User: Which surface does this minibinder cover on its target, the glutamine amidotransferase type-2 domain-containing protein from Sulfuracidifex?

Target: MCRMLAYFGSSSRRLNELISCLKLSSEKDPLNGASHDSGWGYVLIKKDSISYYRSGKPIFKETIPVFLDDEDMIAIFHARKATTGLVGSQFSHPYMETNESGTHFFAHNGTINKRRLAQKMGIEDQGFVDSELAFKYLINTGDIETLKDYTETALNLFYVKIDRYTQEAELRYLNYVAPHHDRPYYHLYIDTSDGIAVYSSSLAYLCKDLSRERVGKGFNSIGKIKVNNSEREIAV

Starting binder: MIKIIKVEIKPDEVTITLKGKKRKIKIKIINKDNGPPIIIIEDADGEDSSIIFFFSTKERLEKEYERILKQIEEEEKKE

A model of the two together, with the target as the first chain:
């Protein structure tokens, strides 16, 4: 299982602290000793800019700058650990896709039964990773509750939709853990002392000023920002 | 020190190749009439990843470009 953080707030100092904690917990996870070294990525959304990065290299071995200001931000950072499958920037989270409802960003920790989900979607021969399939399902149906039925370990999500019509970017989280996996390693914690941060539990064991309060149940909004938009599609 | 080693100019796109101590960096600046202003930063010697910036205006892109270049210079000094 991977490590990740999401932030809604205006404190560049706080977000830098969170990123540093993610790097430290990804090098050696205090909860299980794992190294989350199979790539990483982020999205950073501000009123007048969006930055998006994915890499196949470990987060703790890169020095790519993250350009922060003290302004309202939505951010997702994800450090991946592949147990099977390929390493490369295209497999790192967050995923991005634009459709008729808007632009979507998605980061997932856990395991989905992709065979059963593919059958639900009417897809027989898939080339998707399980998280990719979950992403496709969510943005096409809006149905987060059905995804829980296909969850083998966890459906821990950070999700942003930039609505095509309102131009609001909204950050949501989900901490859903399958019954036999409900341990601290699978939990998301929340800290509201300086903006709203939601993160993999491991960060709070390395950074003592981060809360160990578990997030509430449900697919909940962390916050919204209005993005200045030309009427142009956001695409690569 | 960072040195410019190539500049490629197209109607809607400028590509600048920089040589740093550790690597070559390619910066693409894309200003199409029908899309948002974009900066793409790539490791010109690498293969796997790029940073993509989407901006609301050309003015915002120009402001951020100066800041990005300054931070790249600072990162190249950290050896």
């Amino acid at each position: 299982m991977c490590r990740m953080l999401a932030y809604f707030g205006s404190s560049s100092r706080r977000l830098n602290e969170l990123i540093s904690c993610l790097k430290l917990s990804s090098e050696k996870d205090p909860l299980n000793g794992a190294s989350h070294d199979s790539g990483w990525g982020y999205v950073l959304i501000k009123k007048d800019s969006i930055s998006y990065y994915r890499s196949g290299k470990p987060i703790f071995k890169e020095t790519i700058p993250v350009f922060l200001d003290d302004e309202d931000m939505i951010a997702i950072f994800h450090a991946r650990k592949a147990t099977t499958g390929l390493v490369g920037s295209q497999f790192s989270h967050p995923y991005m896709e634009t459709n008729e409802s808007g632009t979507h960003f998605f980061a997932h920790n856990g395991t989905i039964n992709k065979r059963r989900l593919a059958q639900k979607m009417g897809i027989e021969d898939q080339g998707f990773v399980d998280s990719e399939l979950a992403f496709k399902y969510l943005i096409n149906t809006g149905d987060i509750e059905t995804l829980k039925d296909y969850t083998e370990t966890a459906l821990n999500l950070f999700y942003v939709k930039i609505d095509r019509y309102t131009q609001e970017a909204e950050l949501r989280y989900l901490n859903y853990v399958a019954p036999h996996h409900d341990r601290p390693y699978y939990h998301l914690y929340i800290d509201t002392s300086d903006g709203i941060a939601v993160y993999s539990s491991s960060l709070a064991y390395l950074c003592k000023d981060l809360s160990r309060e578990r997030v509430g149940k449900g697919f909940n909004s962390i916050g919204k920002i209005k993005v200045n938009n030309s009427e142009r599609e956001i695409a690569v | 020190m960072i040195k410019i080693i190539k500049v490629e100019i197209k109607p809607d796109e400028v590509t600048i190749t920089l040589k740093g101590k550790k690597r070559k960096i390619k910066i693409k600046i894309i200003n199409k009439d029908n899309g948002p202003p974009i900066i793409i930063i790539e490791d010109a010697d690498g293969e796997d990843s790029s940073i993509i910036f989407f901006f609301s205006t050309k003015e915002r892109l120009e402001k951020e470009y100066e800041r990005i270049l300054k931070q790249i210079e600072e990162e190249e000094k950290k050896e």

Advisor: It covers an exposed strand and the neighbouring loops. The binder's fifth strand pairs with the backbone of target Ile50 and Tyr52, while its helix lies against target Phe67 and Asp69. All structures and outcomes here are predictions, so experiments might show something different.

User: Should D48S with R67K go into the affinity-maturation round?

Advisor: Yes, the pair is predicted to boost binding and becomes the current lead. Binder Asp48, in a loop, hydrogen-bonds to target Gly56 and Ser89, whereas serine has no lasting partner. On the helix, Lys67 keeps arginine's salt bridge to target Asp69 without its closeness to positively charged target Lys46. Reduced repulsion may help, though neither mutation is tested alone.

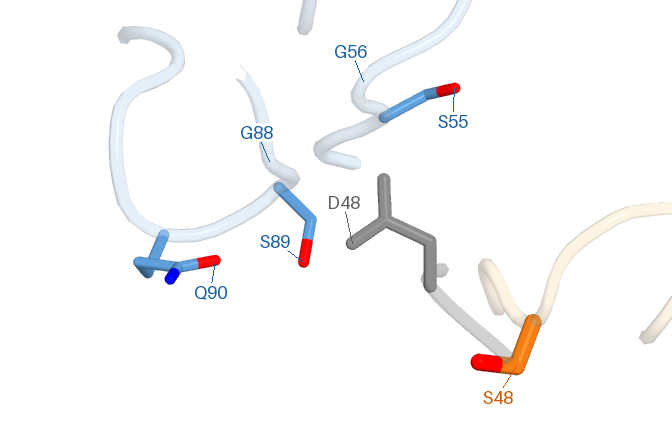
D48S near target Gly56 and Ser89, with the old side chain gray, the new one orange and target residues blue. Only one of the repeated predictions is pictured each time, with dashes for its possible hydrogen bonds; the text goes by what most predictions agree on, which may be fewer bonds.

User: I only have budget for mutants that improve binding. Does I51L with F53M qualify?

Advisor: It qualifies; predicted binding goes up, and both mutations carry forward. On the fifth strand, Leu51 keeps isoleucine's contacts with target Tyr53 and Phe67 and trades target Ile64 for Tyr42. Binder Met53 meets target Ser51 and Phe67, as phenylalanine does. Both positions stay hydrophobic, suggesting a better fit of shapes.

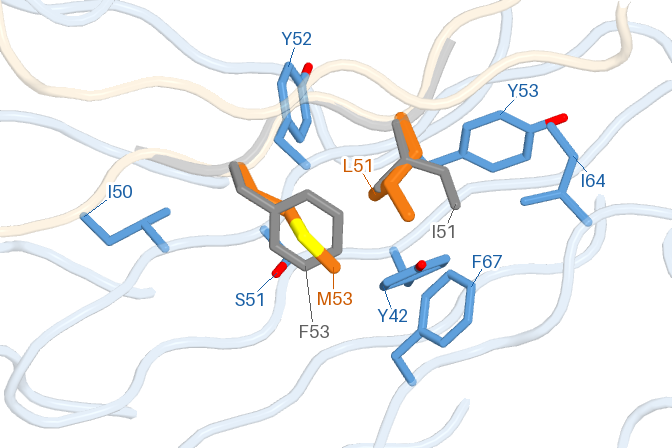
I51L and F53M beside target Tyr42, Ser51, Tyr53, Ile64 and Phe67.

User: Is I25L an upgrade over the current lead?

Advisor: Yes, it is a predicted upgrade and joins the lead. On the third strand, isoleucine grazes target Pro65, and leucine grazes Ile64 as well. Binder Pro36 loses contact with target Arg232. These small changes do not explain the gain.

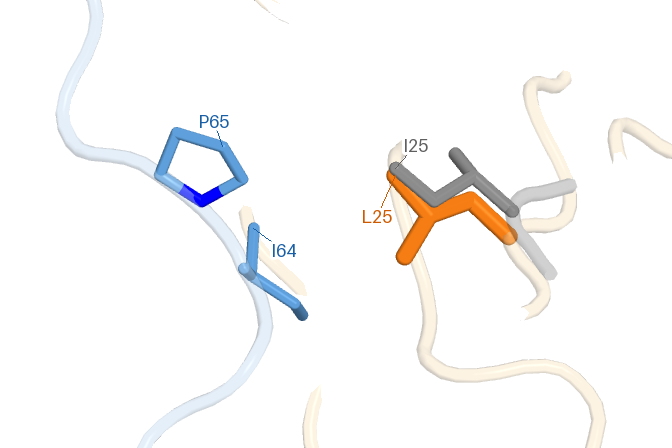
I25L beside target Ile64 and Pro65.

User: Does R23M with S49Q reduce affinity?

Advisor: No, computed affinity stays about the same, so the lead stands. Binder loop residue 23 exchanges a hydrogen bond to the backbone of target Thr63 for nonpolar contact with Pro65. Binder Gln49, like serine, rests against target Tyr53 and Ser55, and binder Glu64 gains a salt bridge to target Lys46. Gains and losses may cancel.

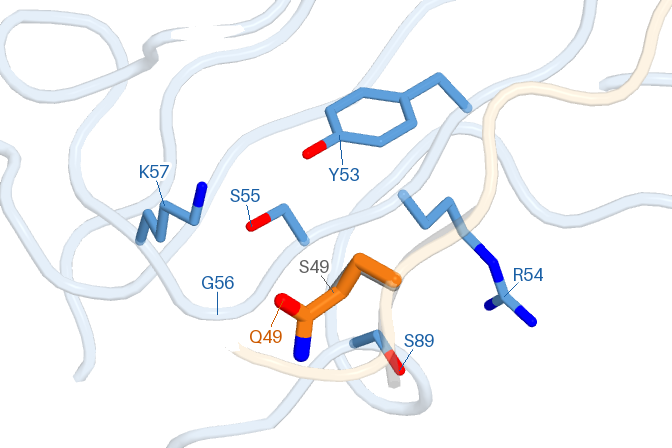
S49Q beside target Tyr53 and Ser55.

User: Does L51I with F54H make the binder stick better?

Advisor: No, it makes predicted binding far worse and is dropped. Binder residue 51 loses target Tyr42, Tyr53 and Phe67, making a backbone hydrogen bond to Tyr52 instead. Binder Phe54 pairs with the backbone of target Ile50 and lies against Ile234 and Val236; histidine only meets target Ser49. Binder Asp43 also loses its bond to target Thr63. A polar ring may suit that hydrophobic patch poorly, but the two effects are not separated.

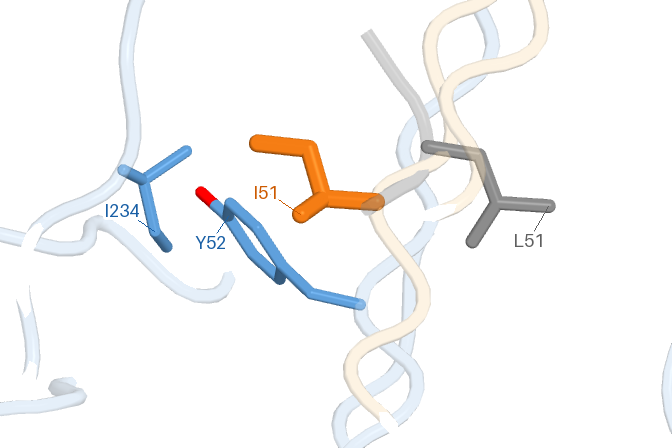
L51I near target Tyr52 and Ile234, with the old binder laid onto the new pose.

User: Tag the F55L mutant as better, worse or tie.

Advisor: Worse, by prediction, so binder Phe55 stays. Both side chains touch target Ser49 from the fifth strand. The contacts leave the loss unexplained, though a broad aromatic ring may fill the space better.

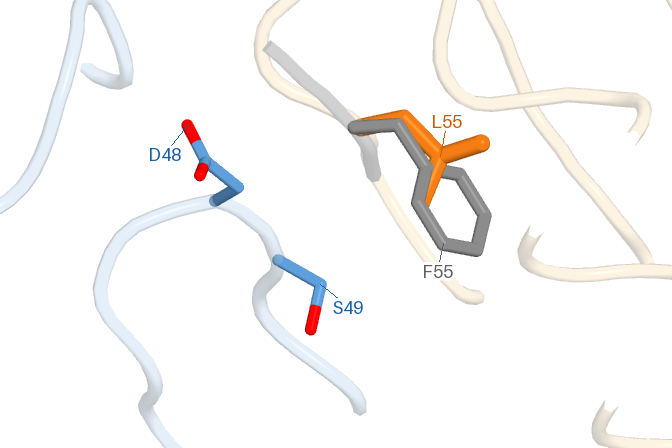
F55L beside target Asp48 and Ser49.

User: Should D43Q go into affinity maturation?

Advisor: It is optional; modelled binding seems unaffected, and the lead keeps Asp43. This fourth-strand aspartate forms a salt bridge with target Lys57 and a hydrogen bond with Thr63. Glutamine hydrogen-bonds to both and touches target Ile64, while binder Gln71 loses its bond to the backbone of target Leu68. The charge appears replaceable.

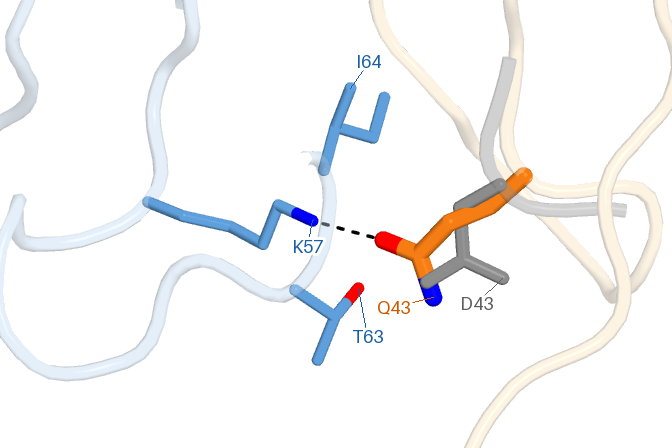
D43Q beside target Lys57, Thr63 and Ile64.

User: Does D43L with F54Y earn a place in a budget reserved for improvements?

Advisor: It doesn't; predicted binding is flat. Binder Leu43 gives up aspartate's polar links for contact with target Ile64, which may compensate. Binder Tyr54 keeps the pairing with target Ile50 and the contact with Ile234, and swaps contact with Val236 for a hydrogen bond to the backbone of Ala235.

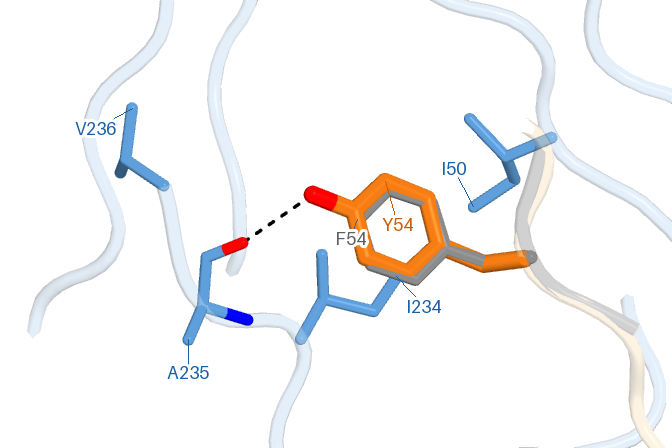
F54Y beside target Ile50, Ile234, Ala235 and Val236.

User: Is G35W with F54Y an upgrade?

Advisor: No, it is modelled as a sideways move and is not kept. Tryptophan in the binder's loop only brushes target Arg232, as glycine does, although binder Pro36 regains contact there. Binder Tyr54 again holds target Ile50 and Ile234 but not Val236, suggesting that either six-membered ring can serve.

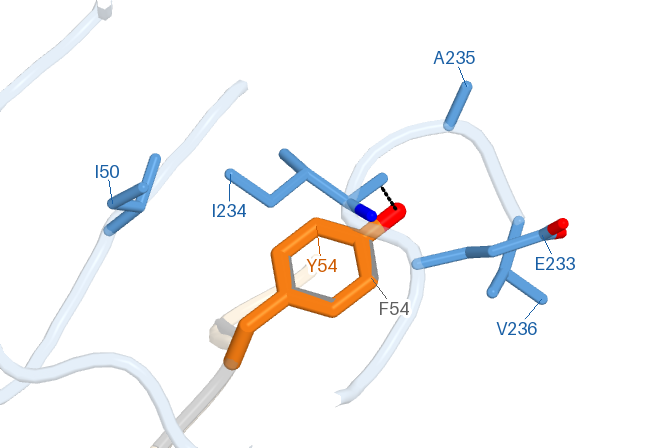
F54Y near target Ile50, Glu233 and Ile234.

User: Does M53L with S56F lower affinity?

Advisor: Yes, predicted affinity falls sharply, and the lead stands. Binder Leu53 touches target Ser51, as methionine does. In the following loop, Phe56 keeps the backbone bond to target Asp48 but loses serine's side-chain bond, spreading onto target residues including Ile50, Val227 and Ile234. The binder shifts, gaining bonds to target Gly56 and Ser89 while its Ile41 leaves target Phe67 and its Asp43 loses the salt bridge. The ring's bulk may displace it, though M53L could contribute.

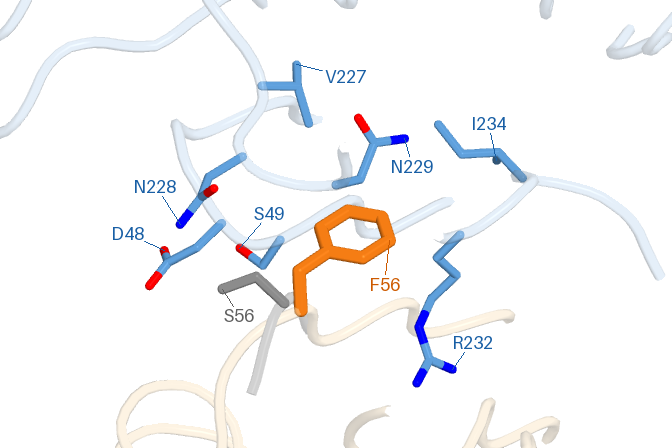
S56F among target Asp48, Ser49, Val227, Asn229 and Ile234.

User: Would F55S with E64R help the binder stick?

Advisor: No, expected binding is far worse, so neither is kept. In the lead, binder Phe55 touches target Ser49, and helix residue Glu64 sits near the similarly charged target Asp69. Arginine might seem a natural partner there, but the mutant cannot be placed reliably on the target, so its contacts offer no explanation.

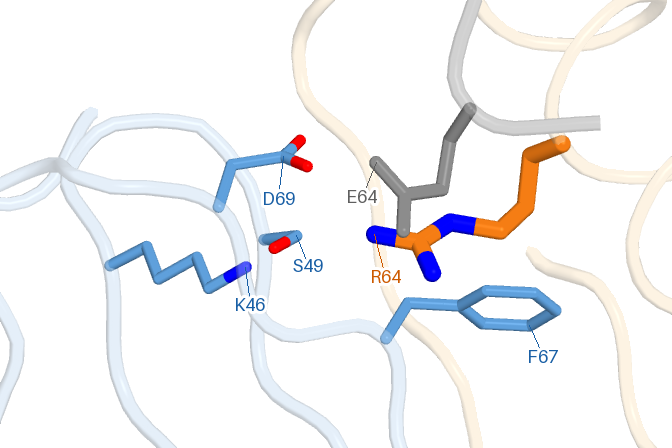
E64R with target Lys46, Phe67 and Asp69.

User: Better, worse or tie for G35Q with E64D?

Advisor: A predicted tie, leaving the lead unchanged. Binder Gln35 loses glycine's faint touch on target Arg232, and binder Asp64 still puts negative charge near target Asp69. Binder Arg60 moves its salt bridge from target Asp48 to Asp69 and approaches target Lys46, apparently for no net benefit.

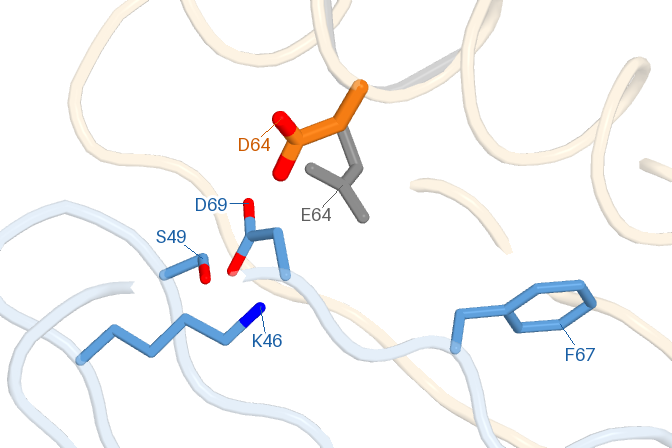
E64D with target Lys46, Phe67 and Asp69.

User: Does D33E with S56P belong in the maturation round?

Advisor: It is optional; computed binding hardly changes, and the lead stays. Binder loop residue 33 goes from a backbone hydrogen bond with target Arg232 to a glancing contact. Binder Pro56 loses serine's hydrogen bonds to target Asp48 but nestles against Asp48, Asn228 and Asn229. Binder Glu47 and Met53 gain contacts with target Lys57 and Phe67, respectively. Compact size may matter more at position 56 than hydrogen bonding.

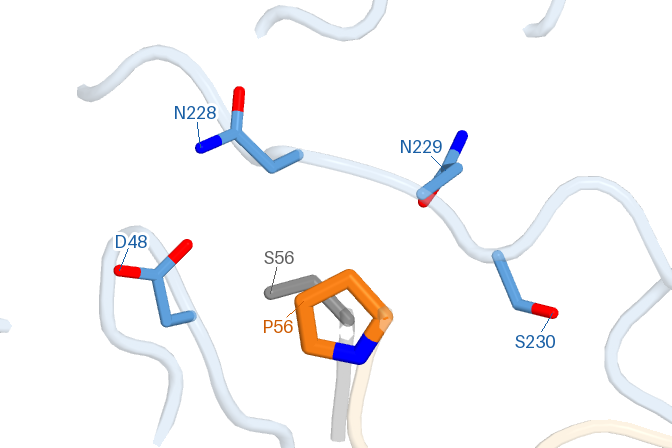
S56P beside target Asp48, Asn228 and Asn229.

User: With funds only for stronger binders, does I72Q qualify?

Advisor: It doesn't; predicted binding drops steeply. Ile72 on the binder's helix rests against target Phe67, while glutamine finds no stable partner. The binder repositions, gaining backbone bonds to target Arg54 and Gly56 but losing its bonds to Thr63 and the contact between binder Ile41 and target Phe67. A polar amide probably disrupts this hydrophobic cluster.

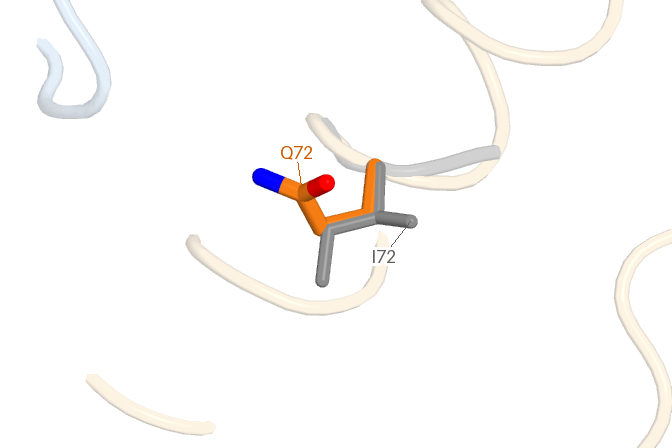
I72Q, with the old binder laid onto the new pose and no target residue near enough to draw.

User: Does E75M make it stick better?

Advisor: No, modelled binding stays roughly where it is, and Glu75 remains. Both side chains reach target Pro65 from the helix, so charge seems unimportant here. Binder Met53 gains contact with target Phe67 without evident benefit.

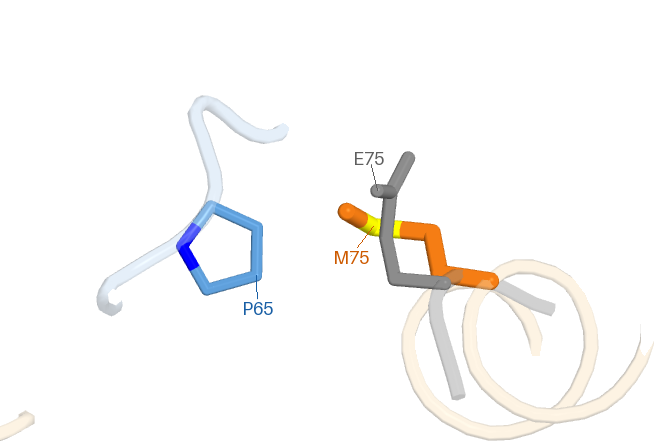
E75M beside target Pro65.

User: Is F55L with I68Y an upgrade over the current lead?

Advisor: No, it is a large predicted downgrade and is set aside. Binder Leu55 still touches target Ser49, but helix residue 68 leaves target Phe67 and merely skims Pro65. The binder moves, losing its bonds to target Thr63 and gaining others to Arg54, Gly56 and Ser89. F55L alone costs less, so the larger, more polar tyrosine probably adds to the damage.

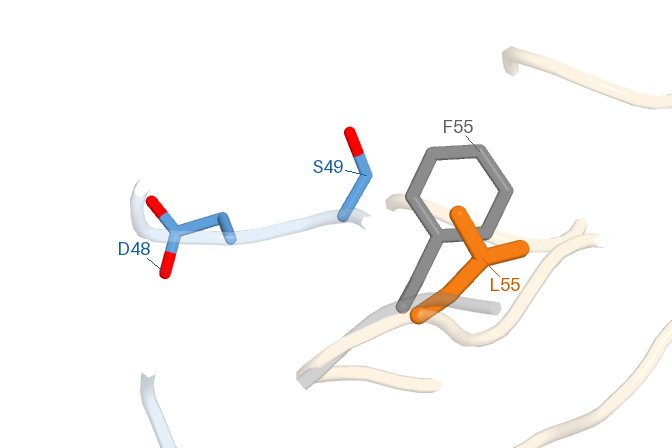
F55L near target Asp48 and Ser49.

User: Which design comes out best overall?

Advisor: The one carrying I25L, D48S, I51L, F53M and R67K. It is predicted to bind far better than the start, with a confidently modelled interface.

Final binder: MIKIIKVEIKPDEVTITLKGKKRKLKIKIINKDNGPPIIIIEDADGESSSLIMFFSTKERLEKEYEKILKQIEEEEKKE

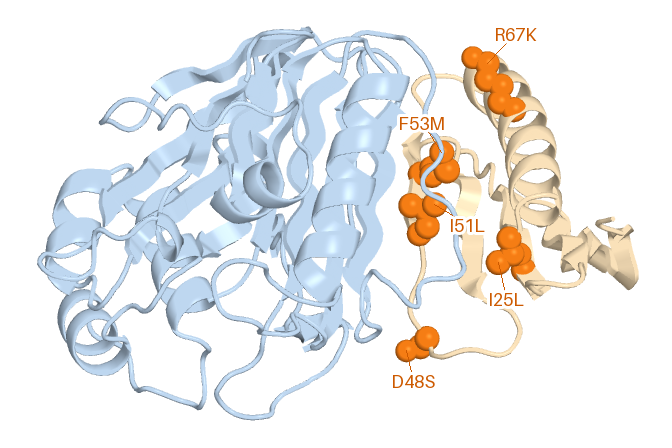
The whole final complex, with the target pale blue, the binder pale orange and side chains that differ from the start as orange spheres.

User: What does this target want from a binder?

Advisor: The predictions favor strand pairing supported by hydrophobic side chains. Binder Ile52 and Phe54 pair with target Tyr52 and Ile50, while binder Ile41, Leu51, Ile68 and Ile72 gather around target Phe67. Along the binder's strand, they favor Leu51 together with Met53, phenylalanine or tyrosine at 54, and phenylalanine at 55, followed by a compact residue at 56. Binder Ser48 and Lys67 are favored as a pair, with the lysine facing target Asp69. Binder positions 35, 43 and 75 appear tolerant.

The clearest things to avoid are a polar residue at binder position 72 and leucine at 55. Histidine at 54, a bulky ring at 56, tyrosine at 68 and F55S with E64R also look unfavorable, though that evidence comes only from double mutants.